# Reading a nanobody interface on a general stress protein

The target is a general stress protein from Bacteroidota, possibly a single domain of it, and the binder is a 113-residue nanobody. Every structure and binding outcome here comes from computational prediction, not measurement.

Target sequence: MFHIMKTSEDLQAALDASQEKPIVIFKHSATCPFSAAAQIEVAHAKHDLDVYGIVLQYTPDLKMEIAEKLDVEHQSPQAITVYKGKAVNHYWRGDIQERTLKNEVKELTEA

Starting nanobody: DVQLQASGGGSVQAGGSLRLSCVASQNIFDTSLSGWYRQVPGSQRERVALIGRYGTFYAGSVEGRFTISRDNAKNSIYLQMNNLKPEDSAVYYCRALDGDEYWGQGTQVTVSS

Predicted structure:
Amino acid sequence: MFHIMKTSEDLQAALDASQEKPIVIFKHSATCPFSAAAQIEVAHAKHDLDVYGIVLQYTPDLKMEIAEKLDVEHQSPQAITVYKGKAVNHYWRGDIQERTLKNEVKELTEA
Amino acid sequence: DVQLQASGGGSVQAGGSLRLSCVASQNIFDTSLSGWYRQVPGSQRERVALIGRYGTFYAGSVEGRFTISRDNAKNSIYLQMNNLKPEDSAVYYCRALDGDEYWGQGTQVTVSS
Repeated sequence: MFHIMKTSEDLQAALDASQEKPIVIFKHSATCPFSAAAQIEVAHAKHDLDVYGIVLQYTPDLKMEIAEKLDVEHQSPQAITVYKGKAVNHYWRGDIQERTLKNEVKELTEA
Repeated sequence: DVQLQASGGGSVQAGGSLRLSCVASQNIFDTSLSGWYRQVPGSQRERVALIGRYGTFYAGSVEGRFTISRDNAKNSIYLQMNNLKPEDSAVYYCRALDGDEYWGQGTQVTVSS
């Protein structure tokens, strides 16, 4: 499932959802080639993951809020695994890979 | 490729403490999701504690008693186990998940009444 975040309330909803199961916060640029490659990986992953995305050109204030609330330095593009309201890991550029994200979320999920 | 070496198991009376160590052959724990698992004969291996770059997570049965930690300079993670109970007796395994999966050999923990 893929959700677009635009407001602080959208971010809070994502963090609340992370209390039940791990999620991925995905920051990307609409036009950057590194973001395009990362979007392909995330598009494949979203069938098994709950992804909450922002487009950095449209939500500059939310970029800062994510970094502050999760205590993770901002990168672009960036995928952050989040569970129980806390960041677990982050991935940047070519490290944003479907297999890595799916494996980490599966491991965090209680089975 | 990457090798994990677990150690620190042993026998202890209930209420006691042990510290497990897991050393990696290369720097993997800063960027992986890693942790400790345990298994008693006849049961599935269960998750005990996980550590990522930014956070830690514990099974409910060990929360407040066990602490996972990482020392990147030594390529190591640790499990400090306090207030041990007989039900904590198991073979403990460390694991690192970095796109690929790596397991250490088990180390036996035995807690007697």

Numbering runs sequentially along each chain, without an antibody scheme. The site on the target combines a strand region, from Tyr83 to Tyr91, with a helix face, from Arg99 to Leu108. The nanobody's CDR2 loop lies along the strand, while CDR1, CDR3 and some framework residues meet the helix. Each design makes one substitution in the parent, the best design so far, and is compared with it.

## The helix face and the strand edge

Phenylalanine in place of Leu50, in the binder's CDR2, is predicted to impair binding. Leucine rests against target Glu107 and Leu108, whereas the ring only grazes Leu108. Both side chains are hydrophobic, so shape is the likely problem.

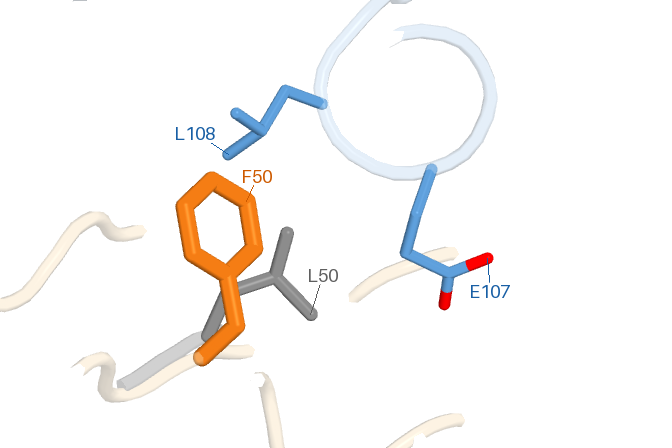
Phenylalanine in place of Leu50 near target Glu107 and Leu108, with the old side chain gray, the new one orange and the target's residues blue. Throughout, dashed lines are the polar contacts of just the one model drawn; the text goes by what most predictions agree on, which may be fewer bonds.

With tryptophan in place of Arg95, in CDR3, predicted affinity falls. The ring touches target Glu107 but cannot replace arginine's salt bridge to it. Binder Leu33, Tyr37 and Leu50 lose their packing against that glutamate, and binder Glu101 now brings a like charge close to it.

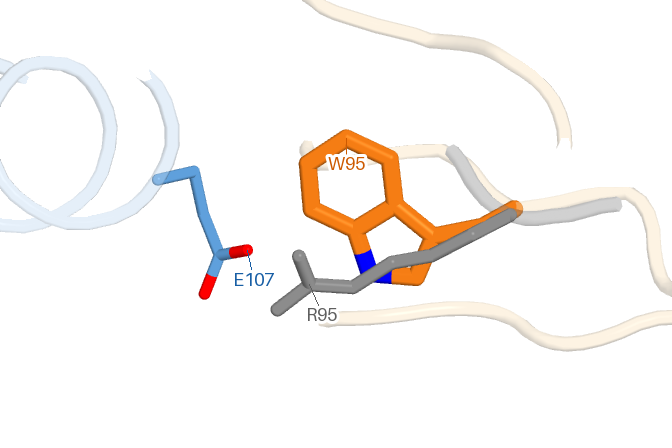
Tryptophan in place of Arg95, beside target Glu107.

Threonine in place of Arg53, in CDR2, ranks worse. The backbone hydrogen bonds to target Val88 and Asn89 persist, and threonine adds another bond to Asn89. These contacts do not explain the decline.

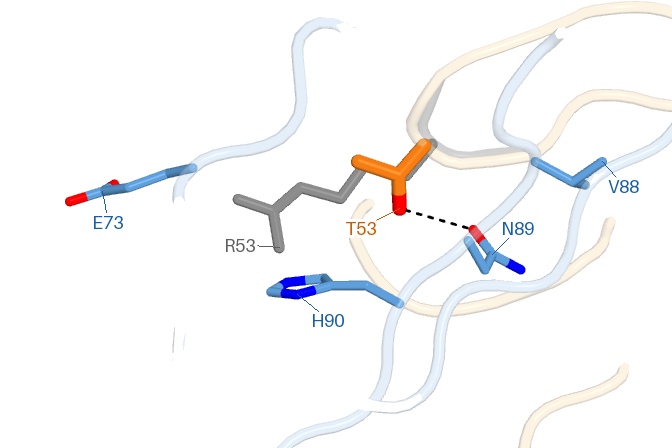
Threonine in place of Arg53, with target Glu73, Val88, Asn89 and His90.

Leucine in place of Asp98, in CDR3, is predicted to be helpful, and this design becomes the parent. Aspartate has no stable partner, while leucine brushes target Tyr91 and Thr100. So light a contact suggests that the benefit may come from removing a negative charge near an acidic helix.

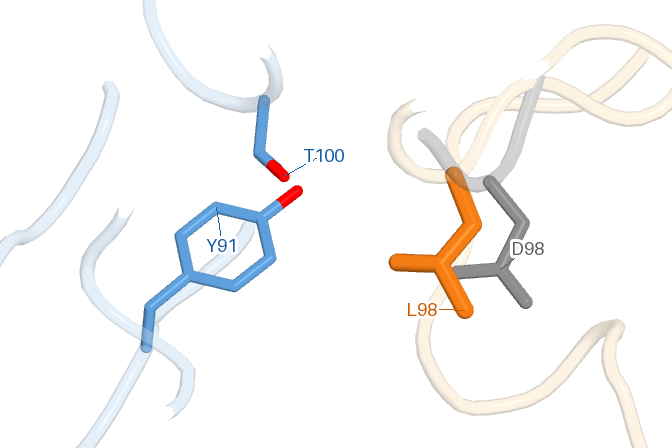
Leucine in place of Asp98, near target Tyr91 and Thr100.

## CDR2 along the strand

Threonine in place of binder Gly52 is predicted to be very harmful. Glycine lies just within reach of target Val88 and Asn89, and with threonine the complex can no longer be modelled with confidence. There may be too little room here for a side chain that branches next to the backbone.

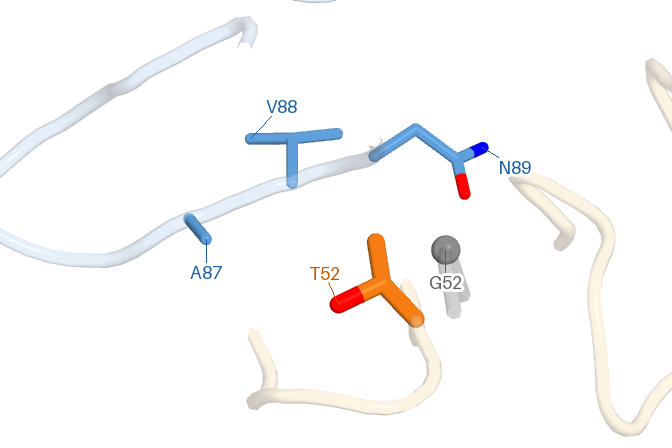
Threonine in place of Gly52, with target Ala87, Val88 and Asn89.

Isoleucine in place of binder Tyr54 ranks far worse. Both residues contact target Val72 and the stretch from Ala87 to His90, and both keep a backbone hydrogen bond with Val88. Binder Arg53 and Gly55 even gain contacts. The pattern leaves the loss unexplained, though a broad aromatic ring may cover this surface better than isoleucine can.

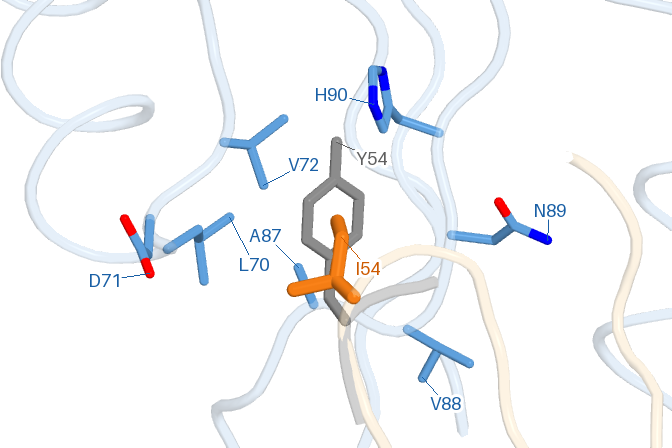
Isoleucine in place of Tyr54, with target Val72 and Ala87 to His90.

## Around target Glu107

Predicted affinity falls sharply with glutamate in place of Leu33, in CDR1. Leucine nestles against target Glu104, Glu107 and Leu108, but the substitution leaves no reliable binding arrangement. A carboxylate between two acids and a leucine would probably suffer both repulsion and the cost of shedding water.

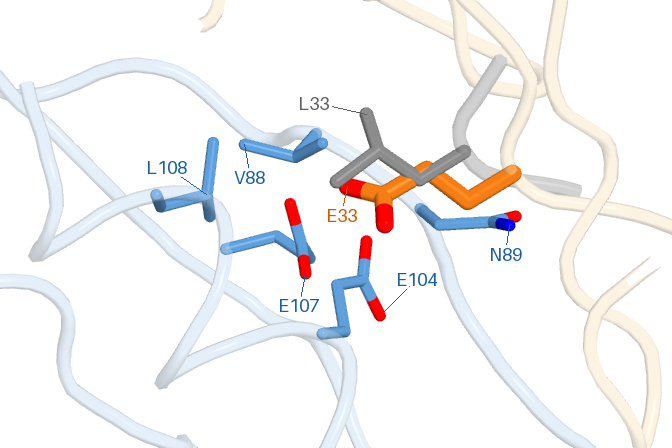
Glutamate in place of Leu33, near target Glu104, Glu107 and Leu108.

Serine in place of Arg95, in CDR3, is predicted to be harmful. The salt bridge to target Glu107 disappears, and serine finds no lasting contact. Binder Tyr37 and Leu50 lose their packing on Glu107, and binder Glu101 again sits near it. A small and a large neutral residue both fare worse, which points to charge.

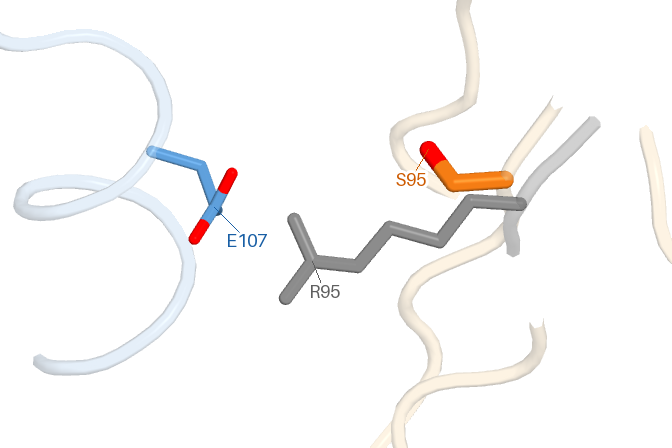
Serine in place of Arg95, beside target Glu107.

## The CDR3 tip

Arginine in place of binder Leu98 ranks about the same, so the parent keeps leucine. The faint contacts with target Tyr91 and Thr100 vanish, and none replaces them. This supports the idea that losing aspartate matters more than gaining leucine.

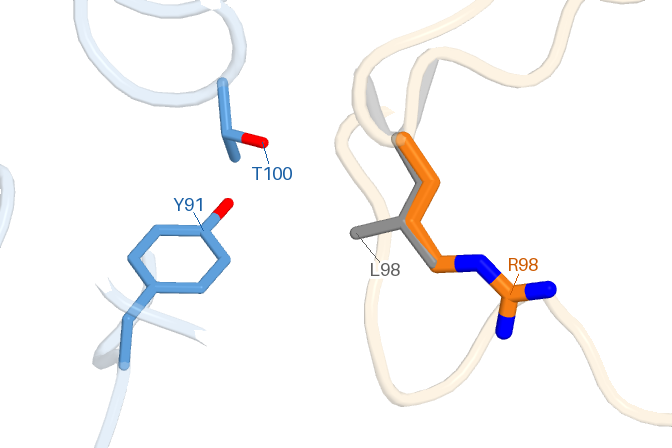
Arginine in place of Leu98, near target Tyr91 and Thr100.

Arginine in place of binder Gly99 is predicted to improve binding and is carried forward. Glycine's backbone hydrogen-bonds to target Arg99 and Asn103. The new residue keeps both bonds, adds a backbone bond to target Thr100, and leans against target Arg99 despite their like charges. Binder Leu98 also gains a backbone bond to Asn103. Replacing flexible glycine may settle the loop against the helix.

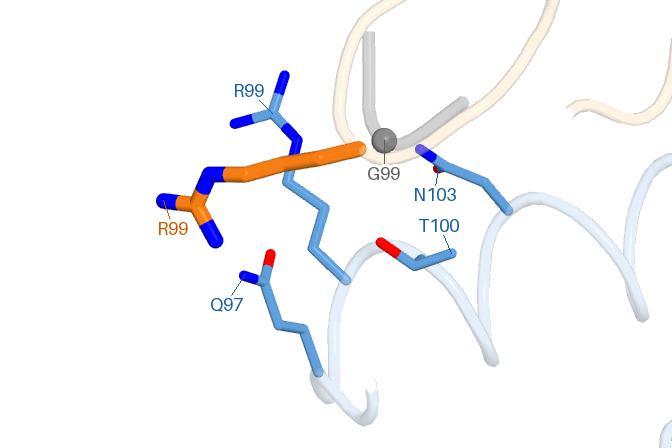
Arginine in place of Gly99, with target Gln97, Arg99, Thr100 and Asn103.

## The loops across strand and helix

Methionine in place of Gly52, in CDR2, is predicted to impair binding. It makes fuller contact with target Val88 than glycine does, and binder Arg53 gains packing on target Asn89 and His90. However, binder Phe57 loses Val88, and binder Ser32 loses its backbone hydrogen bond to Asn89. The added bulk seems to displace useful neighbours.

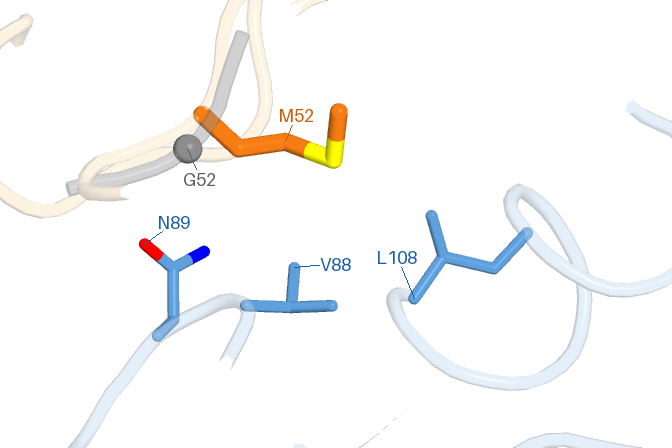
Methionine in place of Gly52, with target Val88, Asn89 and Leu108.

Lysine in place of Arg95, in CDR3, is predicted to be harmless, and arginine stays in the parent. Either residue forms the salt bridge with target Glu107, so a long, positively charged side chain appears to be what counts.

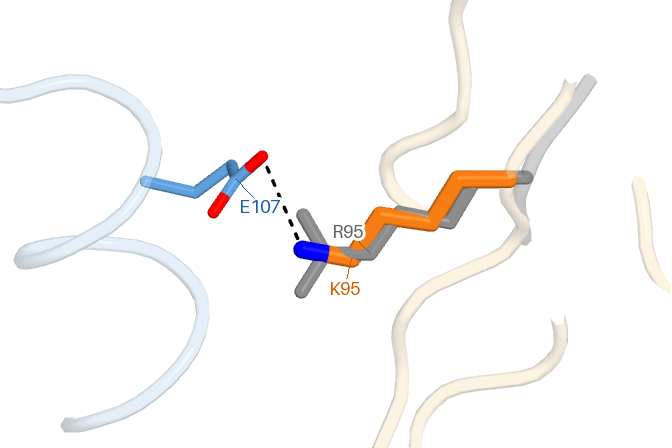
Lysine in place of Arg95, beside target Glu107.

Predicted affinity rises with serine in place of Gly55, in CDR2, making this the new parent. Glycine only skims target Ala87 and Val88. Serine sits against target Lys86 and hydrogen-bonds to the backbone of Ala87. A small polar side chain seems well suited to this strand edge.

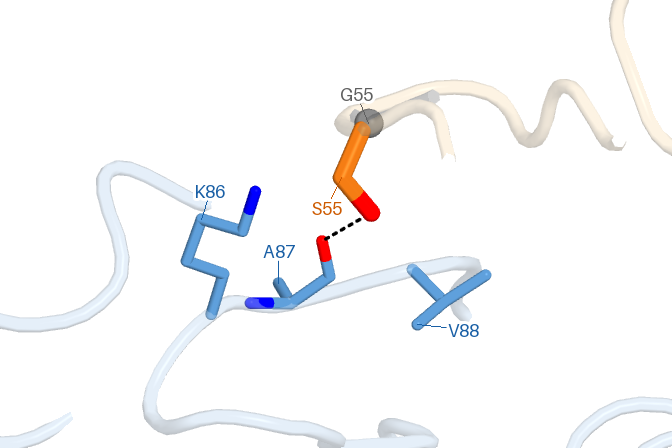
Serine in place of Gly55, with target Lys86, Ala87 and Val88.

Alanine in place of binder Arg99, in CDR3, leaves predicted affinity about unchanged and is not adopted. The packing and charge repulsion with target Arg99 both go, while the backbone bonds to target Arg99, Thr100 and Asn103 remain. The advantage over glycine therefore probably lies in the backbone's shape.

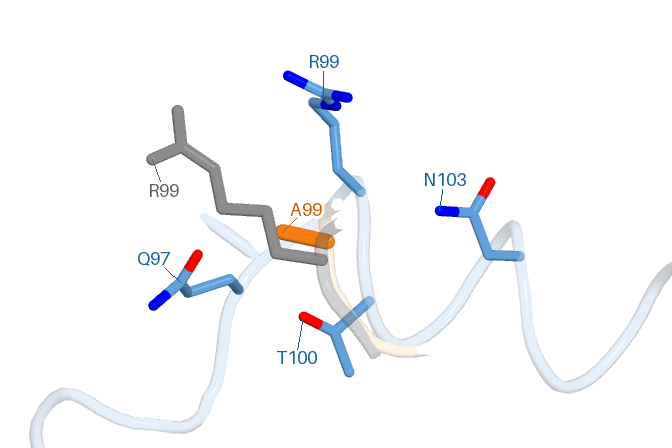
Alanine in place of binder Arg99, with target Gln97, Arg99, Thr100 and Asn103.

Proline in place of Ser32, in CDR1, ranks far worse. Serine's backbone hydrogen bond to target Asn89 gives way to a glancing contact. Binder Leu50 and Arg53 gain some packing, but binder Arg99 loses its bond to target Thr100. Proline lacks an amide hydrogen and restricts the backbone, and either property could be responsible.

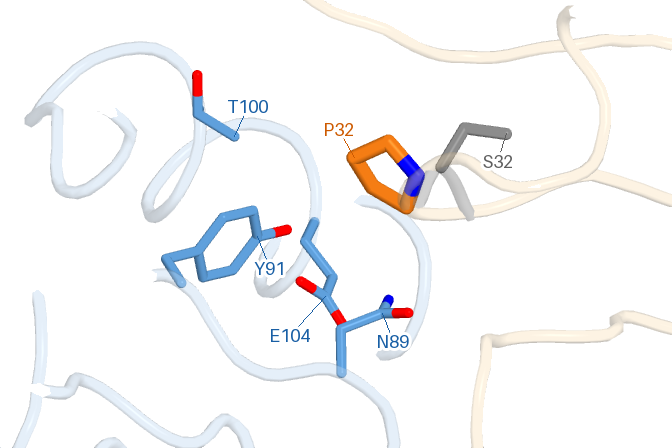
Proline in place of Ser32, with target Asn89, Tyr91, Thr100 and Glu104.

Aspartate in place of Ser55, in CDR2, is predicted to be harmless, and serine is retained. Aspartate stays against target Lys86 and forms a salt bridge with it, but gives up the hydrogen bond to target Ala87. The two polar interactions appear to be of similar value.

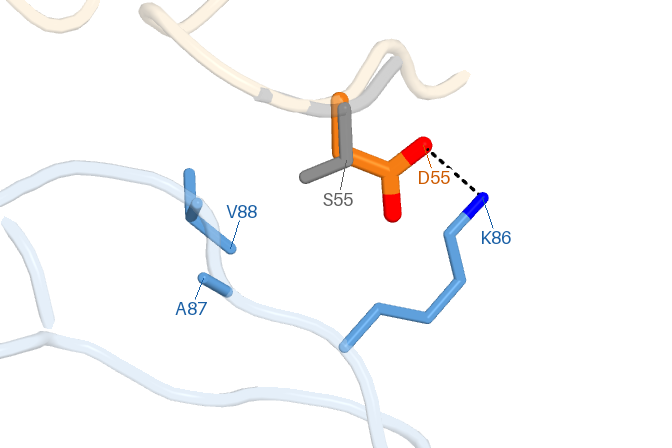
Aspartate in place of Ser55, with target Lys86, Ala87 and Val88.

Alanine in place of Gly52, in CDR2, ranks level with the parent, which stays as it is. The methyl group firms up the contact with target Val88, while binder Leu50 loses target Glu107 and binder Ser55 loses its packing on target Lys86. The space apparently admits a methyl group but little more.

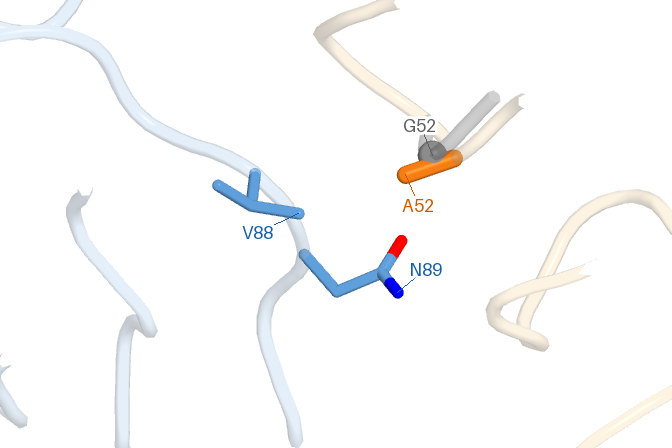
Alanine in place of Gly52, beside target Val88 and Asn89.

## The whole interface

The best design overall carries serine in place of Gly55, leucine in place of Asp98 and arginine in place of Gly99. It ranks far better than the starting nanobody, and its interface is predicted with confidence.

Final nanobody: DVQLQASGGGSVQAGGSLRLSCVASQNIFDTSLSGWYRQVPGSQRERVALIGRYSTFYAGSVEGRFTISRDNAKNSIYLQMNNLKPEDSAVYYCRALLRDEYWGQGTQVTVSS

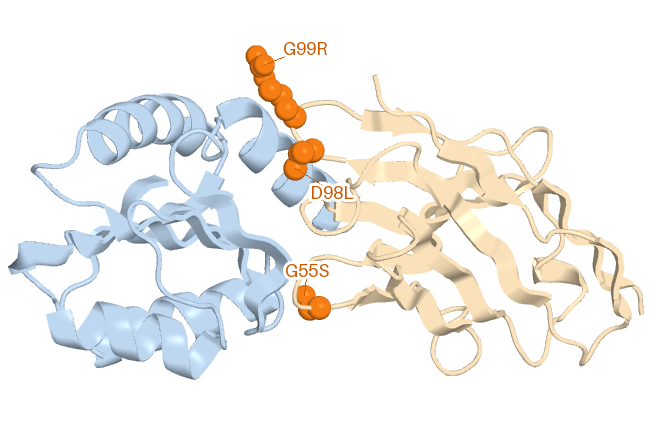
The final complex, with the target pale blue, the binder pale orange and the side chains that differ from the start as orange spheres.

On the helix, the predictions favor surrounding target Glu107 with a positive residue at binder position 95 and leucines at 33 and 50. Framework Tyr37 and Arg47 add polar contacts there, though neither is varied. At the CDR3 tip, the predictions favor leucine or arginine over aspartate at 98, and arginine or alanine over glycine at 99, where the backbone makes the hydrogen bonds.

Along the target strand, they favor tyrosine at binder position 54, arginine at 53, glycine or alanine at 52, and serine or aspartate at 55 beside target Lys86. Binder Ser32 should keep its backbone bond to target Asn89. The changes predicted to be most damaging are an acid at binder position 33, proline at 32, threonine at 52 and isoleucine at 54. Added contacts alone do not make a design rank better on this target.